# Edits to a minibinder against a DUF4262 protein

The target was a DUF4262 domain-containing protein from Pseudonocardiales.

Target sequence: MDDFDPFAQRSAIDEHDAWLRATIRRYGWALQAVLAGADSPPFVHTVGLTGFDHPELILFNTEQATAATVLNQLGELVRAGRRLRPGDRIETGPGPVRLLHLPRSDPWMFAANDFYREPGEPPVPALLVVPEDELAVIDGPEMGCRYCN

Starting binder sequence: MRRIEYKGATLVVLEFEDHVFVRLAEQDPPLASFVAEEEADDELIERAGDLLLEMAELFGLPPDELWAEYERRR

Structure prediction before any mutation:
């Protein structure tokens, strides 16, 4: 607690919350791009699809502007009433993607869980979005990570 | 909260105990933010700013222009 100015921290929290709430109200969802860490991949994820009674979406390891484009297109389908499910294949402008179940959203989607959940509630549901050409690379003969656990 | 001029835009930098948010101060539509578990040094600002500006240009276009612009930037 003593490491931070309490008024500065409160102001930053309030500013972020206001921006996120305004974005979701105005557009339906926000995107958060998270930079790569030392041992973590970069990713982009949605915050707001929970308000449509739909899982949030996350996409790892793809160039982040491309990932954001894919996620926005999927979000528009959700806004239009589409229910994306694990196993679905969806054409997007950058290319086809596959939807997979994401077992736990809380290690990745801090903002979404903070926005939609009280302590002790199950994490928001989420789907992993995987570009299909990345699945083909994973299934390639020399790099069969799909069969690695 | 910090406000930083970057390539003709104003960035809002919000520093938290274990991460940093960076966003455009004026983004319409306000679709994106940037989060990192790093200090807000010049290198982070450059990475965050470039990404946010790229996303903002793409997201601000009408749908038919968005596809053309995306193809030009690939």
């Amino acid at each position: 607690m003593d490491d931070f100015d309490p008024f500065a921290q409160r102001s930053a929290i309030d500013e972020h919350d206001a921006w996120l709430r305004a974005t979701i109200r105005r557009y339906g969802w926000a995107l958060q791009a998270v930079l790569a860490g030392a041992d973590s991949p970069p990713f982009v994820h949605t915050v707001g699809l929970t308000g449509f009674d739909h899982p949030e979406l996350i996409l790892f390891n793809t160039e982040q502007a491309t990932a954001a484009t894919v996620l926005n297109q999927l979000g528009e389908l959700v806004r239009a009433g589409r229910r994306l499910r694990p196993g679905d294949r969806i054409e997007t402008g950058p290319g086809p993607v596959r939807l997979l179940h994401l077992p736990r959203s809380d290690p990745w989607m801090f903002a979404a869980n903070d926005f939609y959940r009280e302590p002790g509630e199950p994490p928001v549901p989420a789907l992993l979005v995987v570009p299909e050409d990345e699945l083909a690379v994973i299934d390639g003969p020399e790099m069969g990570c799909r069969y690695c656990n | 909260m910090r406000r930083i001029e970057y390539k003709g835009a104003t960035l809002v930098v919000l520093e938290f105990e274990d991460h940093v948010f960076v966003r455009l101060a004026e983004q319409d539509p306000p679709l994106a933010s940037f989060v990192a578990e790093e200090e807000a040094d010049d290198e982070l600002i450059e990475r965050a700013g470039d990404l946010l500006l790229e996303m903002a240009e793409l997201f601000g276009l009408p749908p038919d222009e968005l596809w053309a612009e995306y193809e030009r930037r690939r």

All the structures and outcomes here were predicted by a model, and none was measured in an experiment.

1. The first trial made Leu51Tyr + Leu58Met in the binder's first helix, and predicted binding was far weaker. Leu51 had rested against target Gln64 and Ala65, while Leu58 only grazed target Ala65 and Thr69. The variant could not be placed reliably on the target. A tyrosine ring may have been too bulky here, but either edit could have been responsible.

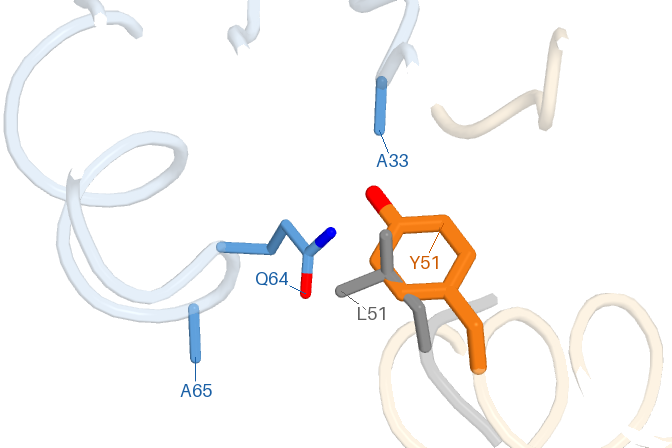
Leu51Tyr near target Ala33, Gln64 and Ala65, with the old side chain in gray, the new one in orange and target residues in blue. The close-ups each come from a single predicted structure, whose polar contacts are dashed; the description keeps to bonds found in a majority of the models.

2. Leu51Gln, also made on the starting design, came out far ahead in the prediction and was kept. Glutamine touched target Gln64 and Ala65 more lightly than leucine had. However, binder Phe34 and Met55 now met target Gln64, and binder Leu66 reached target Thr69, so the benefit may have come from the surrounding side chains settling differently.

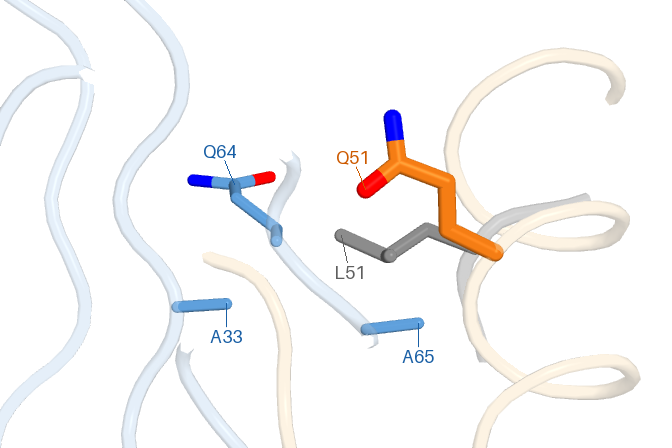
Leu51Gln beside target Ala33, Gln64 and Ala65.

3. Asp28Pro + Ala32Arg was far inferior by the score to the best design so far. Binder Asp28, in a loop, had formed a salt bridge with target Arg26, and Ala32, in the fourth strand, had brushed target Trp19 and Leu31. No dependable binding arrangement emerged, leaving the lost charge, the stiffer loop and the added bulk all as possible causes.

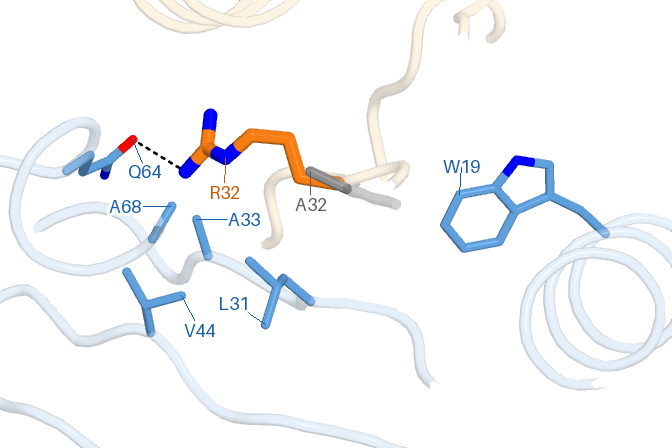
Ala32Arg among target residues including Trp19, Leu31, Ala33 and Ala68.

4. With Ala32Val + Arg74Leu, predicted binding was much weaker. Valine made firmer contact with target Leu31, but the binder's last residue lost its hydrogen bond to the backbone of target Gly93, a bond that a leucine side chain cannot make. Binder Phe34, Leu66 and Trp67 each gave up some packing too. The effects of the two edits could not be separated.

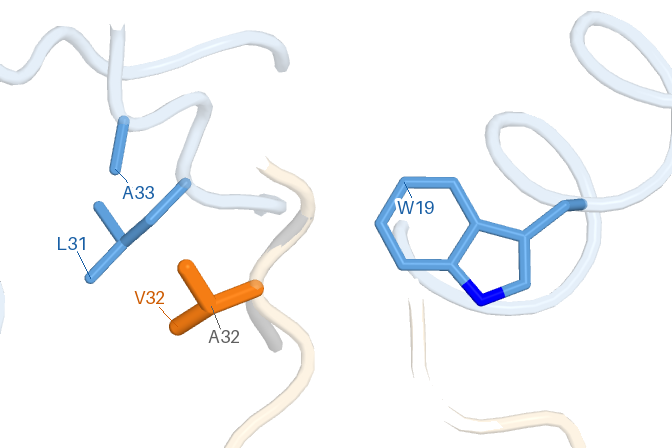
Ala32Val with target Trp19, Leu31 and Ala33.

5. Phe34Tyr came out far behind in the prediction. The phenylalanine, on the binder's fourth strand, had lain against target Ala33, Leu35 and Gln64, whereas the tyrosine variant had no trustworthy placement. Tyrosine adds only a hydroxyl, which suggests that this site had little room for a longer, more polar side chain.

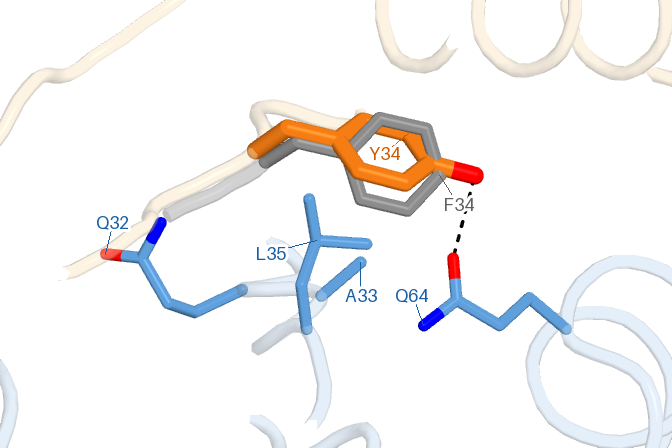
Phe34Tyr near target Gln32, Ala33, Leu35 and Gln64.

6. Gln51Lys made predicted binding far weaker. In place of glutamine's light touch on target Gln64 and Ala65, lysine formed a salt bridge with target Glu63, and binder Pro30 gained contact with target Thr23. These apparently helpful contacts did not explain the result. In general, a salt bridge need not repay the cost of drawing its charges away from water.

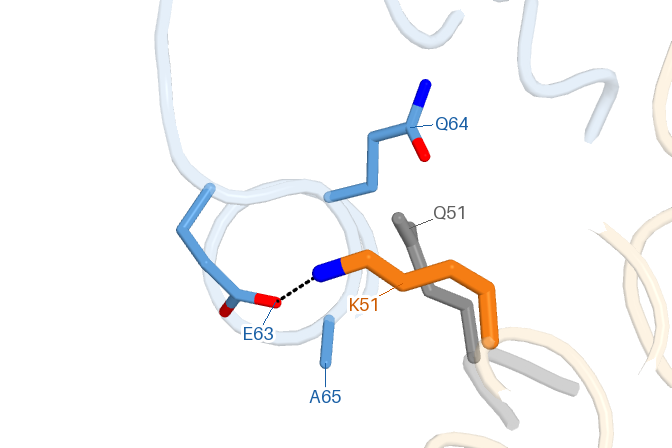
Gln51Lys beside target Glu63, Gln64 and Ala65.

7. Leu31Pro, in the loop before the binder's fourth strand, was far inferior by the score. Proline preserved the contact with target Tyr27 and the backbone hydrogen bond to target Leu31, and it also reached target Thr23. Farther away, binder Phe34, Trp67 and Tyr70 parted from target Ala33, Glu91 and Thr69, respectively. The rigid ring may have shifted how the whole binder sat.

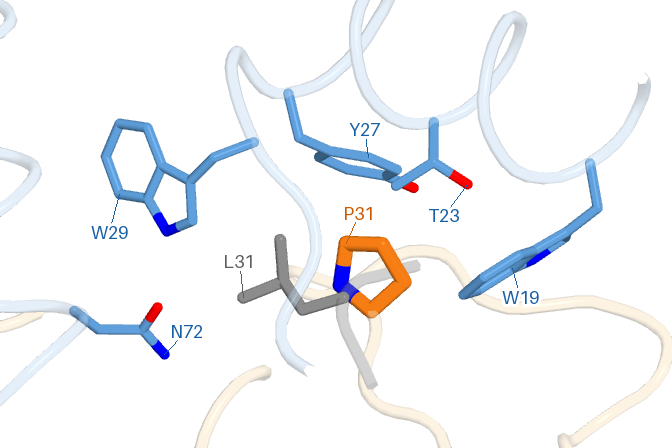
Leu31Pro with target Trp19, Thr23, Tyr27, Trp29 and Asn72.

8. Leu31Ile fell far behind the best design so far in the prediction. The binder's leucine had leaned on target Tyr27 and shared a backbone hydrogen bond with target Leu31, but with isoleucine the model found no convincing complex. Isoleucine branches closer to the backbone, so local shape may have mattered more than hydrophobicity.

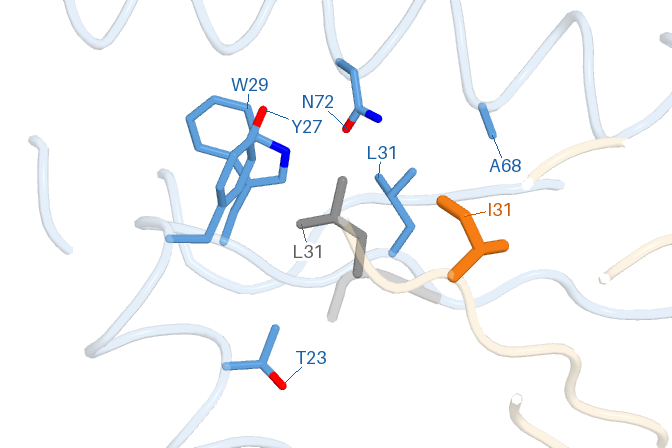
Leu31Ile, laid onto the earlier design's pose, near target Thr23, Tyr27, Trp29 and Leu31.

9. Phe34Ile gave stronger predicted binding and was carried forward with Gln51. Isoleucine kept the contact with target Leu35 but gave up those with target Ala33 and Gln64. Meanwhile, binder Val35 met target Val34, binder Gln51 settled against target Gln64, and binder Arg74 hydrogen-bonded to the backbone of target Thr92. A smaller side chain well suited to a strand may have let its neighbours fit more closely.

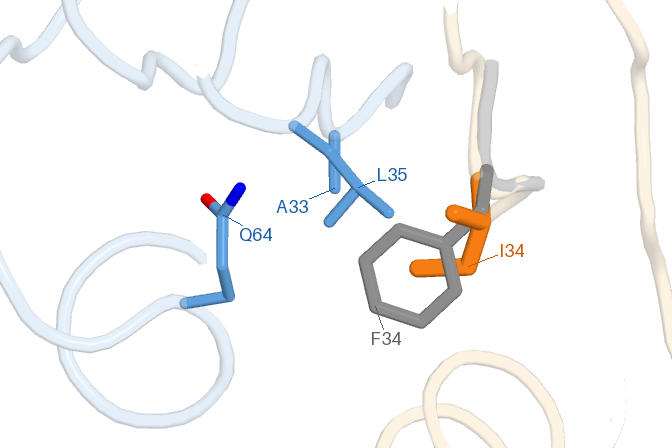
Phe34Ile beside target Ala33, Leu35 and Gln64.

10. For Pro30Val + Ala36Val, predicted binding was far weaker. Binder position 30 traded a faint contact with target Tyr27 for faint ones with target Trp19 and Leu31. Position 36 left target Leu35 and only skimmed target Val34, while binder Arg74 lost its hydrogen bonds to the target backbone. Either a looser loop or a crowded strand could have disturbed the fit.

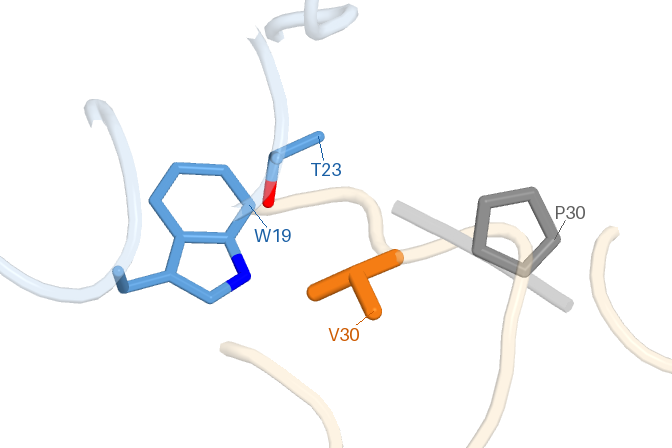
Pro30Val near target Trp19 and Thr23, with the old binder laid onto the new pose.

11. Ala32Arg, now tried alone, was far inferior by the score. Arginine pressed on target Leu31, which alanine had scarcely reached. Despite some new contacts elsewhere, binder Glu54, Met55 and Leu66 lost their hold on target Ala65, Ala68 and Thr69, respectively. The long side chain plausibly wedged the binder's helices away from that target helix.

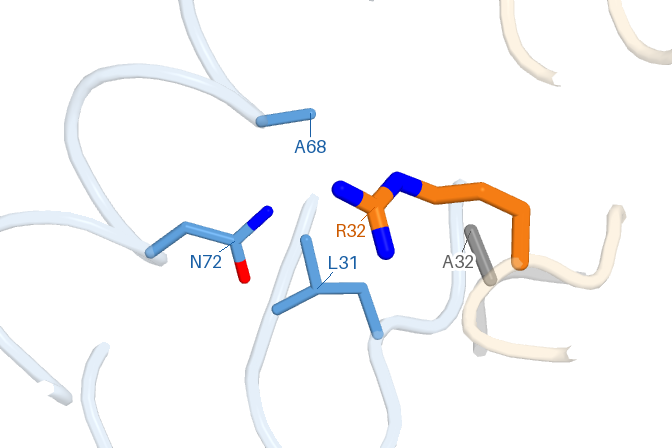
Ala32Arg with target Leu31, Ala68 and Asn72.

12. Glu17Pro + Gln51Leu came out ahead in the prediction and became the best design so far. In a binder loop, Glu17 had grazed target Gln9, whereas proline made no lasting contact. The restored Leu51 lay against target Gln64 and Ala65, and binder Leu58 joined it on Ala65, although Arg74 lost its bond to target Thr92. Since glutamine had earlier beaten leucine, the gain may have come from Pro17 or from leucine fitting differently with Ile34 present.

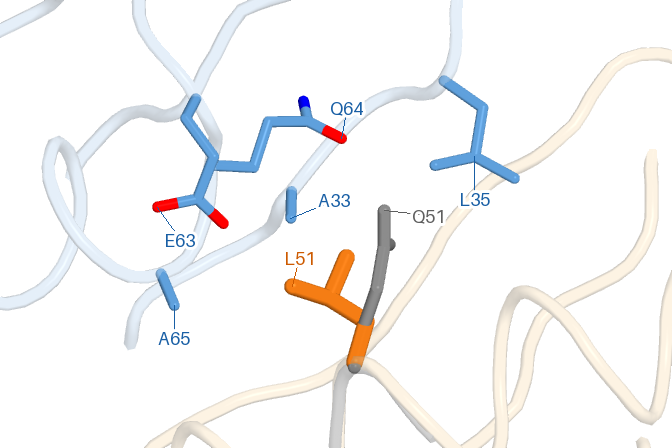
Gln51Leu among target Ala33, Leu35, Glu63, Gln64 and Ala65.

13. Leu31Pro, repeated on this design, left predicted binding about the same and was not kept. Proline retained leucine's contacts and added target Trp19 and Thr23, while binder Pro30 moved from target Tyr27 to Trp29 and Asn72. The same edit had been very costly in trial 7, so its effect apparently depended on the rest of the binder.

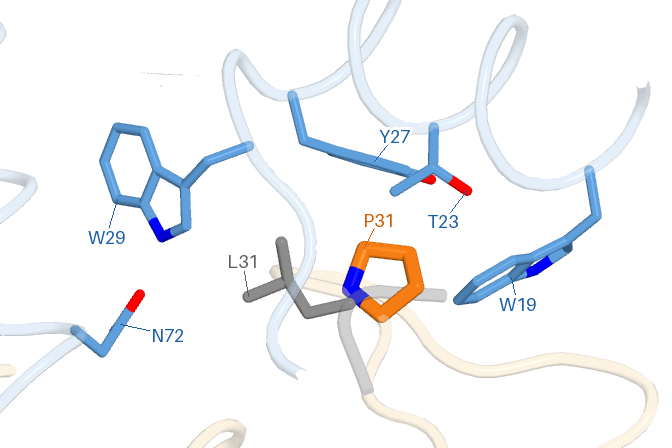
Leu31Pro near target Trp19, Thr23, Tyr27, Trp29 and Asn72.

14. Leu14Ala, in the binder's second strand, came out about level in the prediction, and leucine stayed. Leucine had covered target Ala12, Glu15 and His16, whereas alanine hardly reached Ala12. Binder Met1 and Phe16 picked up contacts with target Ala12 and Gln9, respectively. Either these compensated, or the leucine contributed less than its packing suggested.

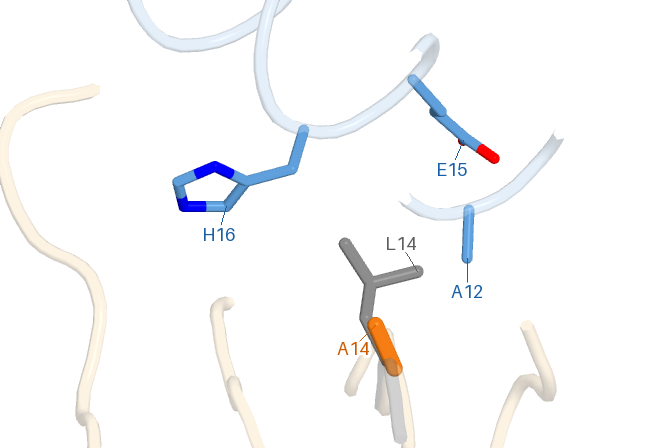
Leu14Ala beside target Ala12, Glu15 and His16.

15. Ala32Val + Ile34Pro made predicted binding much weaker. Valine sat against target Leu31 and proline still met target Leu35, but binder Leu58, Leu66 and Trp67 lost packing. Proline lacks a backbone amide hydrogen and tends to distort strands, and valine added bulk at position 32, so either edit could have done the damage.

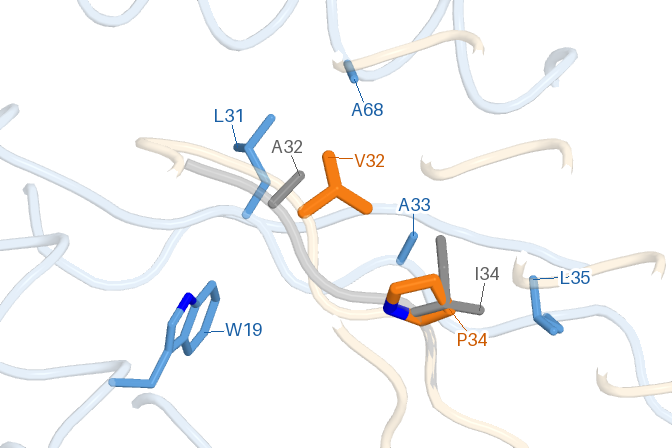
Ala32Val + Ile34Pro with target Trp19, Leu31, Ala33, Leu35 and Ala68.

16. Trp67Lys, in the binder's second helix, was roughly equal by the score and was not adopted. Tryptophan had spread over target Glu91, Thr92 and Gly93, while lysine only brushed Gly93. Binder Phe59 gained contact with target Asn72, and binder Tyr70 lost contact with target Thr69. The large ring at position 67 seemed dispensable.

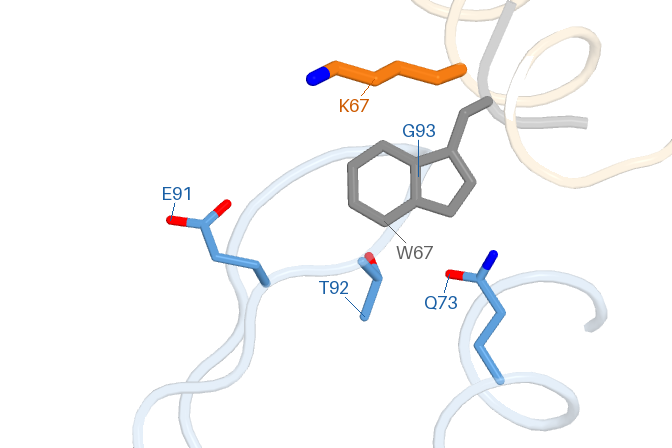
Trp67Lys near target Gln73, Glu91, Thr92 and Gly93.

17. After Asp28Gln, predicted binding was essentially unchanged, so aspartate remained. Its salt bridge to target Arg26 and hydrogen bond to target Tyr27 gave way to a glancing contact with Arg26. Those polar bonds may have been worth little in competition with water, or new packing by binder Pro30 and Leu31 may have offset their loss.

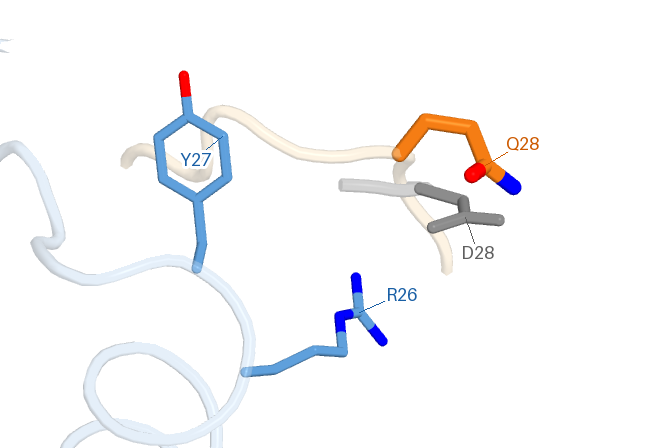
Asp28Gln beside target Arg26 and Tyr27.

18. Phe21Arg + Pro30Glu finished about even in the prediction and was not kept. In the binder's third strand, arginine maintained the contact with target His16 and exchanged packing on target Trp19 for a hydrogen bond to target Gln32. Binder Glu30 lay against Trp19 but lacked proline's backbone hydrogen bonds to target Trp19 and Thr23 and its contact with target Tyr27. Gains and losses may have cancelled.

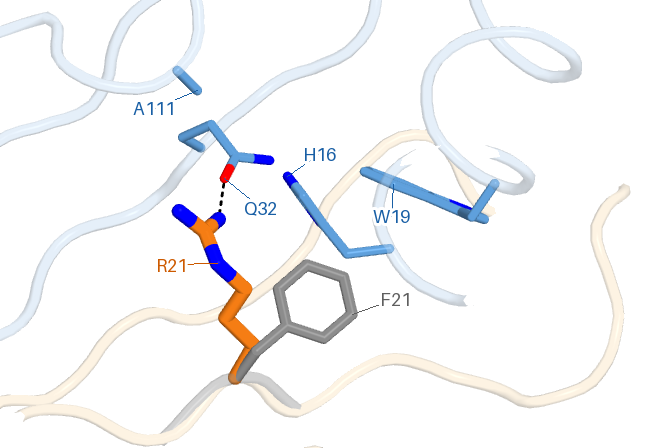
Phe21Arg with target His16, Trp19, Gln32 and Ala111.

The best design overall came from trial 12. It differed from the start only by Glu17Pro + Phe34Ile, yet its predicted binding was far stronger, and its interface was modelled with confidence.

Final binder sequence: MRRIEYKGATLVVLEFPDHVFVRLAEQDPPLASIVAEEEADDELIERAGDLLLEMAELFGLPPDELWAEYERRR

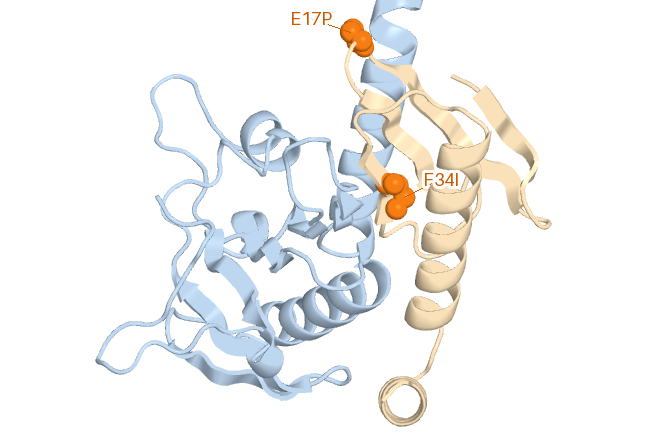
The final complex, with the target in pale blue, the binder in pale orange and the side chains changed by Glu17Pro + Phe34Ile as orange spheres.

The predictions favored a binder that paired backbone to backbone with the target, with binder Leu31, Ser33 and Val35 hydrogen-bonding along target Leu31, Ala33 and Leu35. Around that pairing, they favored leucine at binder position 31, a small alanine at 32, and a compact, hydrophobic isoleucine at 34 against target Leu35. Nonpolar binder residues Leu51, Met55, Leu58, Phe59 and Leu66 covered the target helix from Gln64 to Thr69. Position 51 did best with a medium-sized, uncharged side chain, either glutamine or leucine depending on the accompanying edits. Binder positions 14, 28 and 67 each tolerated losing most of their contacts.

The predictions argued against arginine at binder position 32, tyrosine at 34, lysine at 51 and isoleucine at 31, where proline was tolerated in only one setting. Valine at 30, 32 or 36, proline at 34 and tyrosine at 51 were also suspect, although each was tried only alongside another edit. Several edits gained a local contact yet fell far behind, so the predictions appeared to favor side chains that let the paired strand and the binder's helices sit on the target together.